Biochemist: A tyrosine juts from one of the helices at this site on our target, a FAS1-like dehydratase domain-containing protein from Bacillales. We start with a 74-residue minibinder.

The target sequence is: MKHDEKGRLMVYGLFTASIGTKIGGDLNYIAREMVNEFIRPVFTGDTITCELTLTKVEQMEGFKKVEIKSVYRNQKGKEVLLATSHGIIRD

The starting binder is: SNEVILGKMTVDLNDPKFQRALDEIEEELEKEGVKDPREFEKGFLERLSDYLSENYGGYDEVKKRLKAVLKSVQ

Predicted complex (target, then binder):
Amino acid sequence: MKHDEKGRLMVYGLFTASIGTKIGGDLNYIAREMVNEFIRPVFTGDTITCELTLTKVEQMEGFKKVEIKSVYRNQKGKEVLLATSHGIIRD
Amino acid sequence: SNEVILGKMTVDLNDPKFQRALDEIEEELEKEGVKDPREFEKGFLERLSDYLSENYGGYDEVKKRLKAVLKSVQ
């Protein structure tokens, strides 16, 4: 079971690097909700491609509401992680 | 539609440099005496996130593109 845990942590680390605390600090992004669906196992032989999409930007009074969708696929084109982040960025 | 692709990144999980970084992160946490599994996972993910941000340039491009899109929404 160590391989399954390591695979999951590797792909989740890719997610946190993209929209986690470091990105949040640089852009003053405040994540209100993050939803992750681990769809398929990930192994150390895999190549992972991530595509990040800004799916919503809405101007509110004093801040923007932001939604980011992240899709991670293995070398066979199969989804391994689907992640969505909802947050705000103050003006 | 309103959707904007921020970036696309590819990471080879079998890259020896990446795998060595995972080993070093695990060793650091063990030397610090982190025994609680939740605390270990949190520390592992924080350090891995730092490594990826510094060694995979696609994350910088995602940040730059997001900044540009946000400036255009006014």

How do they meet?

Structural biologist: The binder's strand pairs with the target's strand from I48 to L54, while its helices cover the target's helical face, including that tyrosine, Y12. Nothing here is measured: both the structures and the effects on binding are computed.

Biochemist: Each candidate changes the template, our best binder so far, initially the starting one. How does a candidate with N2L, L22R, Y59L and L70V fare?

Structural biologist: About equally, by prediction, so the template stays. Binder L2 gains a backbone hydrogen bond to target T55 and lies along that strand. However, binder R22 brings positive charge near target K6, and binder L59 lacks the hydroxyl that bonded to the target's L14 backbone. Gains and losses may cancel.

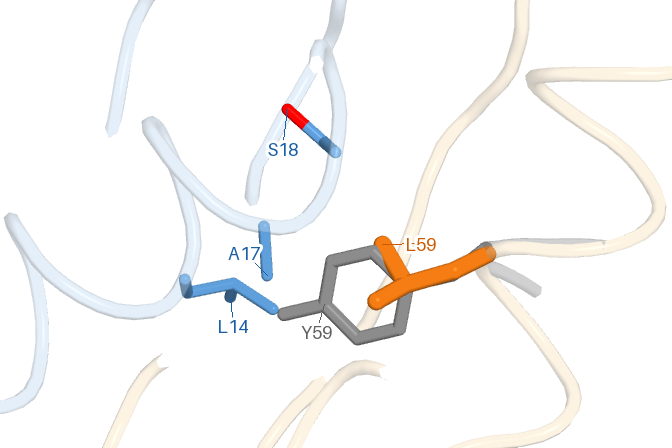
Y59L beside target L14, A17 and S18, with the old side chain gray, the new one orange and target residues blue. The close-ups each come from a single predicted structure, whose polar contacts are dashed; the text follows the consensus of the predictions, so the two can differ.

Biochemist: How would L6G, L13E, L22M and S49A change engagement with the target?

Structural biologist: They are predicted to weaken it greatly, and no reliable pose emerges. In the template, binder L6 rests against target L52 and L54, and binder L13 against target M10 and I48. Stripping one leucine and charging the other could undermine both nonpolar patches, though neither change is isolated.

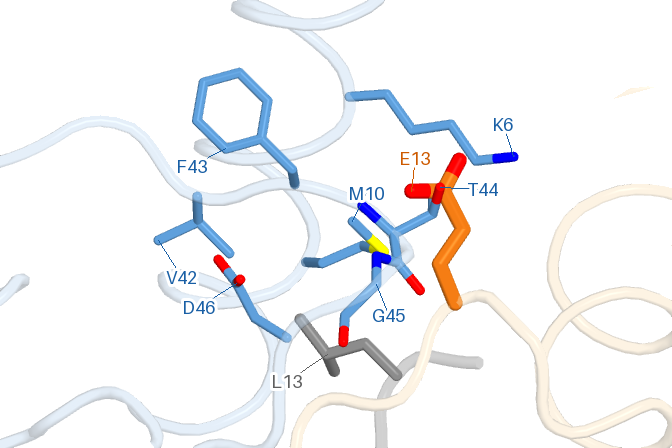
L13E laid onto the template's pose, near target M10, T44 and D46.

Biochemist: Suppose V62I is introduced. What happens to predicted binding?

Structural biologist: It would likely improve. The binder's valine only grazes target L52, whereas isoleucine, a carbon larger, settles against it, probably filling a nonpolar gap. This becomes the template.

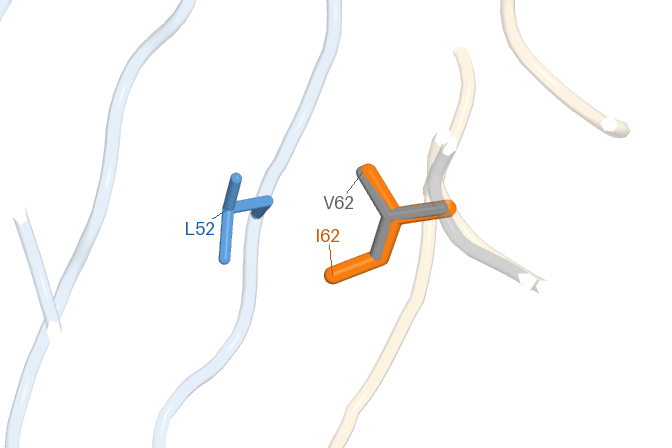
V62I beside target L52.

Biochemist: Would L45A be expected to raise or lower binding?

Structural biologist: Lower it, most likely. Binder L45 nestles against target L9 and Y12, while alanine reaches neither and just brushes target G13. That stretch of helix seems to need a sizeable nonpolar partner.

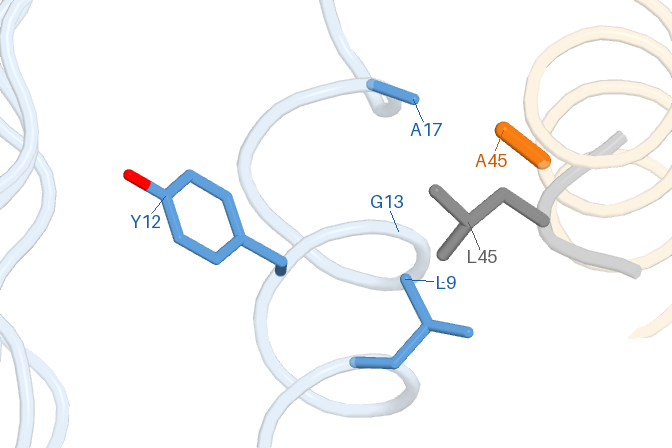
L45A with target L9, Y12 and G13.

Biochemist: How does I5V compare with the template?

Structural biologist: It is predicted to fare about equally and is not kept. Either binder side chain leans on target E51, so the extra carbon appears dispensable.

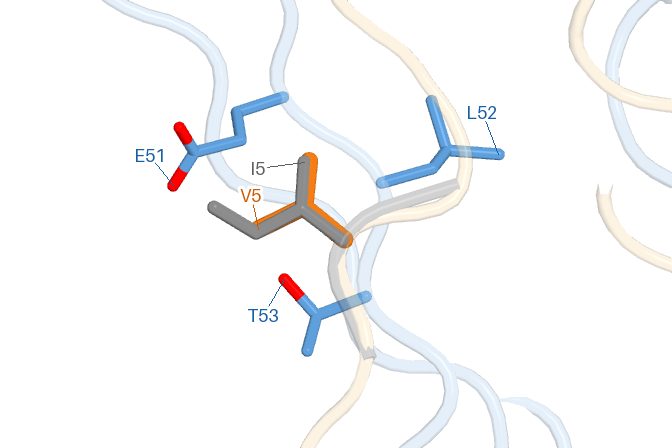
I5V with target E51, L52 and T53.

Biochemist: What would N2S, L45M, S49E and Q74K do to engagement?

Structural biologist: Weaken it, the predictions say. Binder M45 still reaches target L9 and Y12, and the changes near the chain ends make little contact. Binder E49 touches target T16 but gives up serine's hydrogen bond to it and the contact with target A17. Glutamate may fit poorly there, but the blame could be shared.

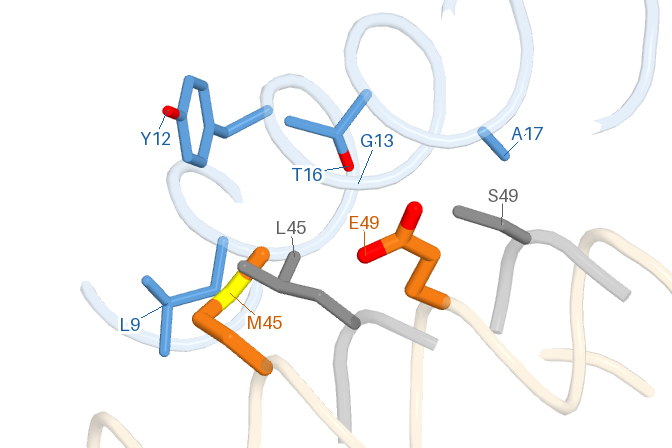
S49E and L45M with target L9, Y12, T16 and A17.

Biochemist: Suppose we introduce E26S. What becomes of the computed binding?

Structural biologist: It would probably weaken. Binder E26 hydrogen-bonds to the backbone of target M1, and serine appears too short to keep that bond.

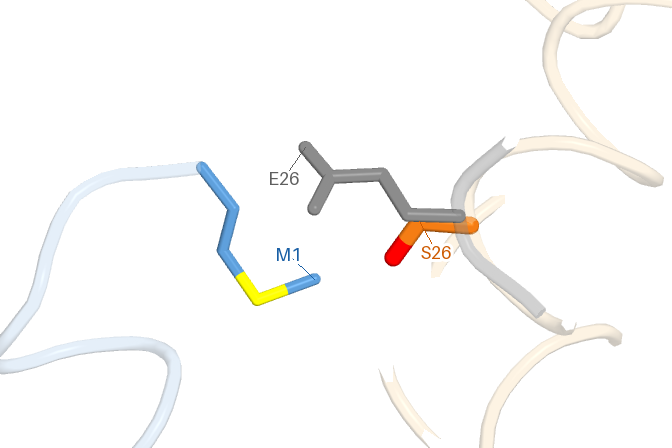
E26S beside target M1.

Biochemist: Would L13A, F44L, L45V and S49N be predicted to raise or lower binding?

Structural biologist: Lower it sharply, most likely. Binder A13 keeps its backbone bond to target D46 but no longer reaches target T44 or I48. Binder L44 lets go of target M1, and binder V45 finds no lasting partner. A new hydrogen bond from binder N49 to target T21 apparently cannot offset so much lost nonpolar surface.

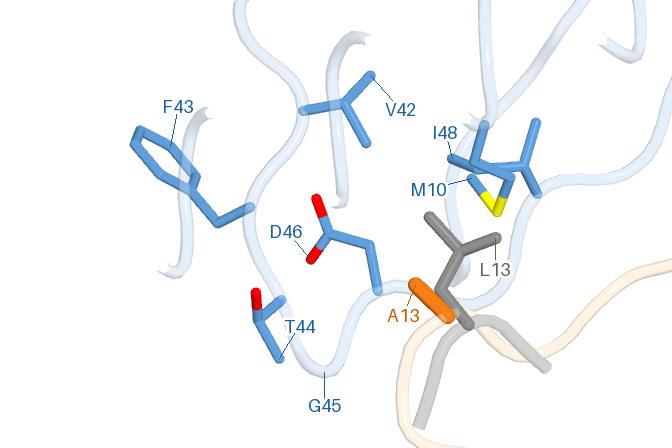
L13A with target M10, T44, D46 and I48.

Biochemist: How does a candidate with E3P, R38K, I62M and L66M fare?

Structural biologist: Better, by prediction, and it becomes the template. Binder M66 keeps target L27 and trades target L54 for I23 and I68, while binder M62 stays against target L52. Flexible methionines may fit this nonpolar patch more closely. Binder P3 still touches target T55, binder K38 has no stable contact, and a salt bridge appears between binder D60 and target K22. No single change can take the credit.

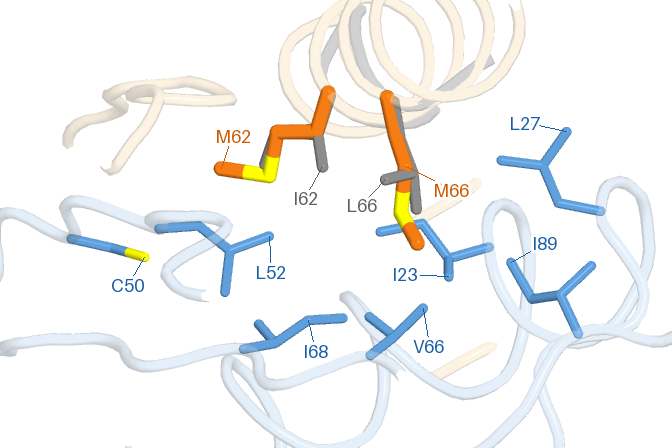
L66M and I62M with target I23, L27, L52 and I68.

Biochemist: How would E26S, S49G, D60N and M66I affect engagement?

Structural biologist: They are expected to weaken it severely, leaving no trustworthy pose. E26S is already unfavorable alone, and D60N removes the charge that pairs with target K22. Glycine and branched isoleucine could also unsettle the binder's helices, but that is conjecture.

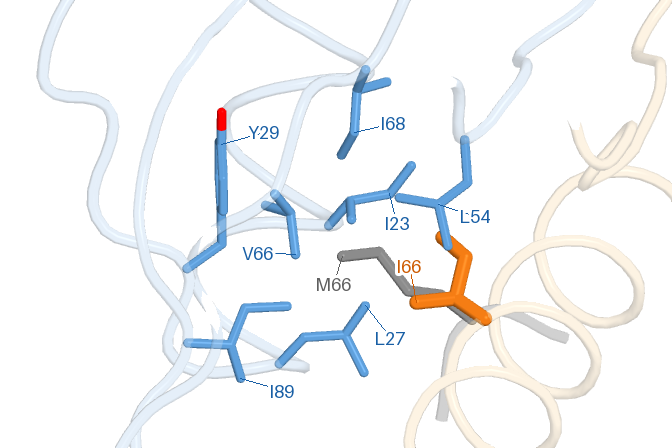
M66I laid onto the template's pose, near target I23, L27 and I68.

Biochemist: Suppose K63I goes in. What happens to the modelled binding?

Structural biologist: It would probably weaken. Isoleucine preserves the binder's contacts with target K22, D26 and L27 and adds target I23, but cannot form lysine's salt bridge to D26. The charge seems worth more than the added packing.

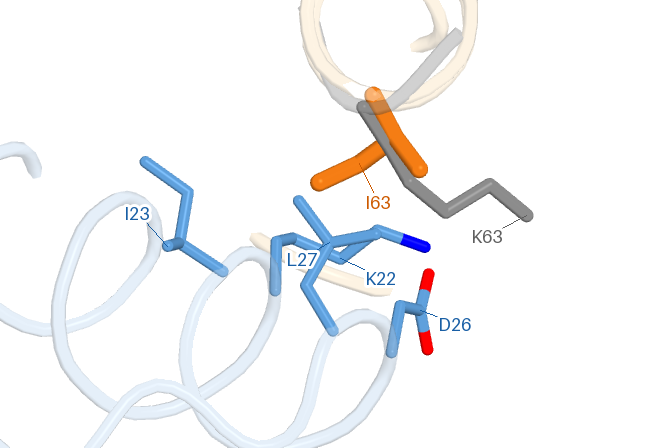
K63I with target K22, I23, D26 and L27.

Biochemist: On the present template, would L45A be expected to raise or lower binding?

Structural biologist: Lower it, most likely. The binder's alanine now touches target T16, but again abandons target L9 and Y12. The changes carried forward apparently do not make this leucine expendable.

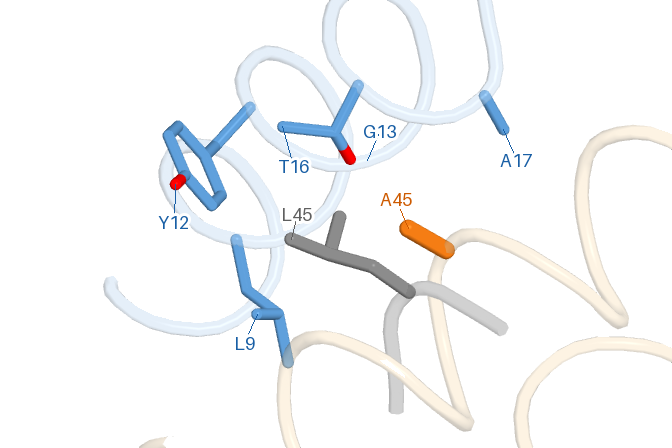
L45A with target L9, Y12 and T16.

Biochemist: How do V4I, V11I, N14D and K63L fare together?

Structural biologist: Far worse, in the prediction. Both isoleucines keep the binder's strand pairing. Binder D14 trades a backbone bond with target T44 for a bond to the target's G45 backbone, and binder L63 forfeits the salt bridge to target D26. That echoes K63I, though the larger drop may involve the other changes.

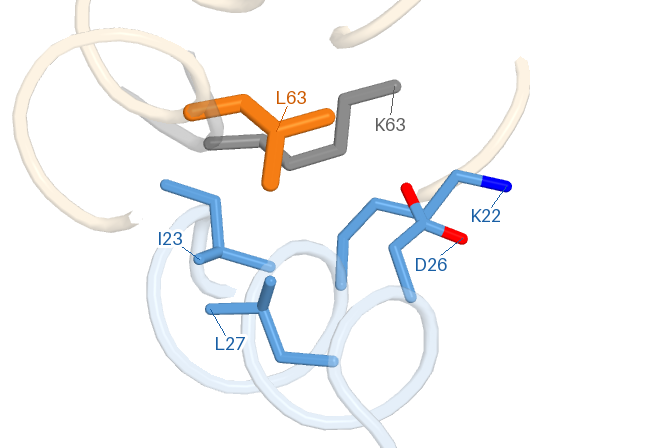
K63L with target K22, D26 and L27.

Biochemist: How would L70Y change engagement?

Structural biologist: It is predicted to weaken it greatly. Binder L70 sits against target V57 and I89. Tyrosine keeps I89, swaps V57 for target K64, and hydrogen-bonds to target D91 and the target's R90 backbone. Far away, binder Q19 and E26 lose their hydrogen bonds. Perhaps the ring nudges the whole binder, but the local contacts alone don't explain the drop.

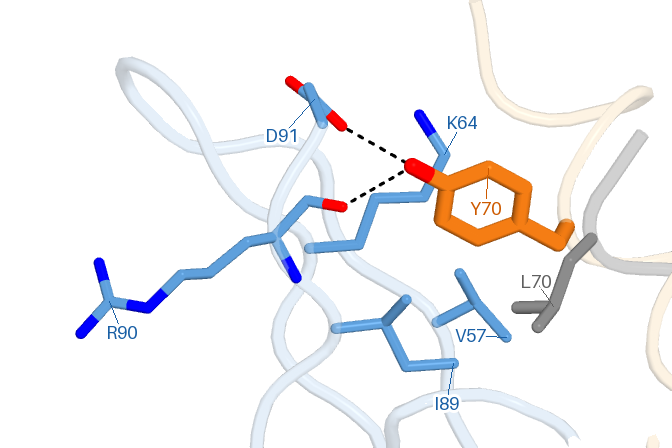
L70Y with target V57, K64, I89, R90 and D91.

Biochemist: Suppose L13M, F44M, L45I and L70N are introduced. What then?

Structural biologist: Predicted binding weakens a great deal. The pose shifts: binder M13 leaves its pocket by target M10 and I48 for target Y12, while binder M44 and I45 move from target L9 toward L14. Binder N70 leaves target V57 and I89 and bonds to target K64. The original side chains may together hold the binder in register.

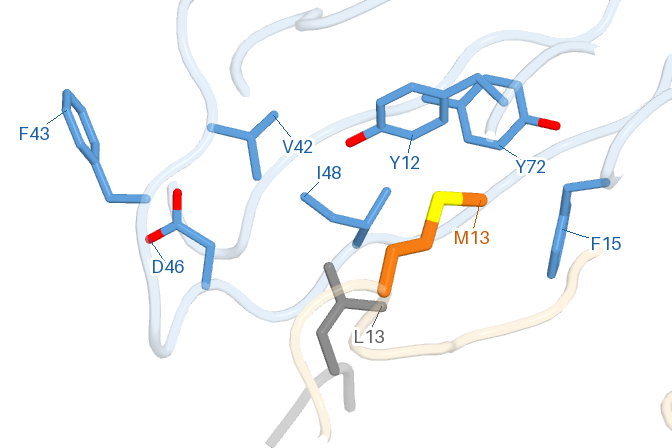
L13M with target Y12, F15, D46 and I48.

Biochemist: Would N2H, L52K, D60Q and M66Q be expected to raise or lower binding?

Structural biologist: Lower it steeply, most likely, and the binder's placement becomes uncertain. In the template, binder L52 covers target L14 and A17, and binder M66 covers target I23, L27 and I68. Polar replacements would be costly to bury there, and D60Q removes the charge facing target K22. Their separate shares are unknown.

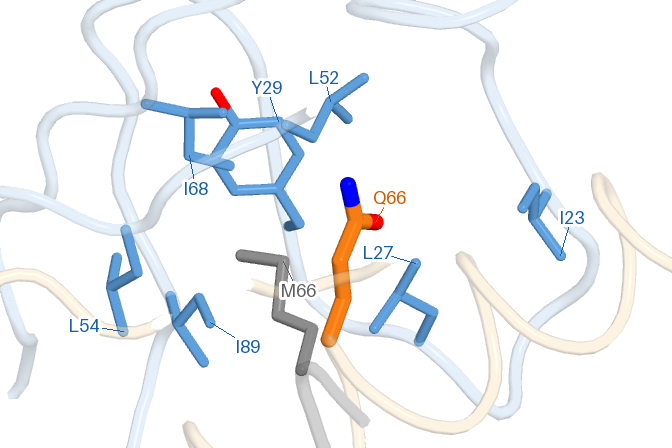
M66Q laid onto the template's pose, near target I23, L27 and I68.

Biochemist: How does a candidate with L6F, V11I, F18N and F44H compare?

Structural biologist: It is predicted to fare far worse. Binder F6 reaches further, to target I23 and I68, and binder I11 adds side-chain contact with target I48. But binder N18 scarcely meets target M10, and binder H44 loses target M1. Replacing those phenylalanines may cost more than the strand gains, or the bulkier strand may itself crowd the fit.

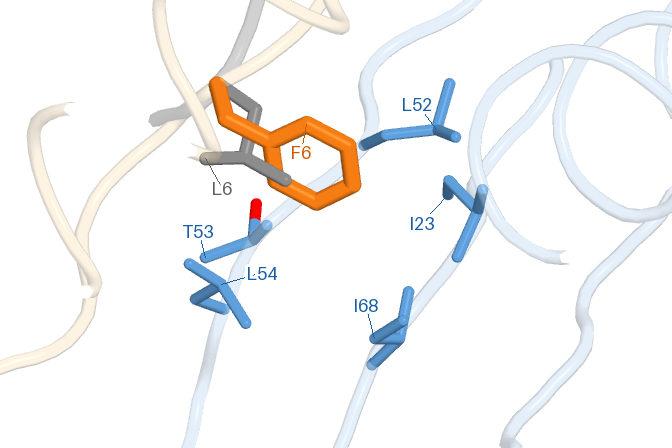
L6F with target I23, L52, L54 and I68.

Biochemist: What would G7R, K8E, L45K and L52M do to engagement?

Structural biologist: Weaken it greatly, by prediction. Binder R7 keeps the backbone bond to target L52, but binder E8 puts negative charge beside target E51. Neither binder K45 nor M52 holds a lasting contact, so repulsion and a loosened hold on the target's helix probably combine.

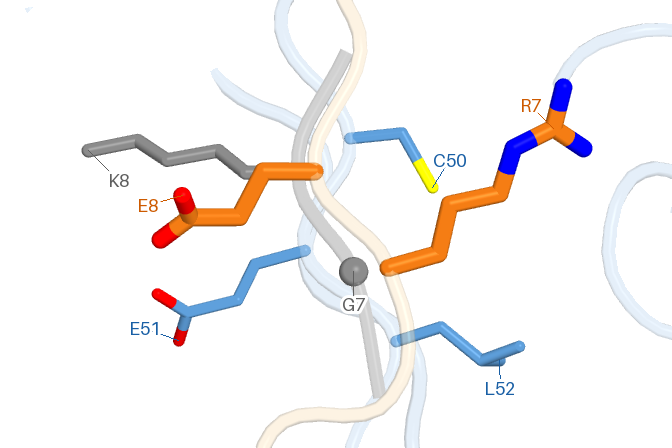
G7R and K8E with target C50, E51 and L52.

Biochemist: Which design comes out best overall?

Structural biologist: The template carrying E3P, R38K, V62M (by way of isoleucine) and L66M. It is predicted to bind far better than the starting binder, with a confidently modelled interface.

Its sequence is: SNPVILGKMTVDLNDPKFQRALDEIEEELEKEGVKDPKEFEKGFLERLSDYLSENYGGYDEMKKRMKAVLKSVQ

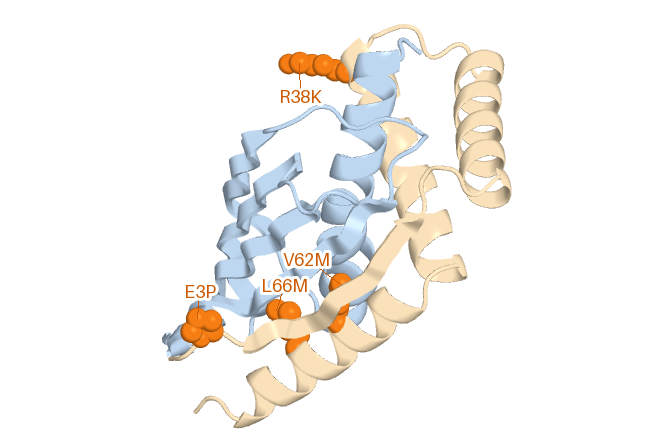
The final complex, with the target pale blue, the binder pale orange and side chains that differ from the start as orange spheres.

Biochemist: So what does this target want from a binder?

Structural biologist: The predictions favor a backbone-paired strand from binder V4 to V11, flanked by well-fitted nonpolar side chains. They favor leucine at binder 45 against target L9 and Y12, leucine at binder 70 against target V57 and I89, and something larger than valine at binder 62 against target L52. Support for binder L6, L13, F18, F44, L52 and M66 comes only from combined changes, but all cover nonpolar target surface.

Around the rim, they favor binder K63 opposite target D26, binder E26 reaching the target's M1 backbone and, less certainly, binder D60 opposite target K22. They argue against shrinking or charging the nonpolar anchors, putting an acid beside target E51, exchanging the salt bridge at binder 63 for packing, or placing tyrosine at binder 70, despite the hydrogen bonds it offers.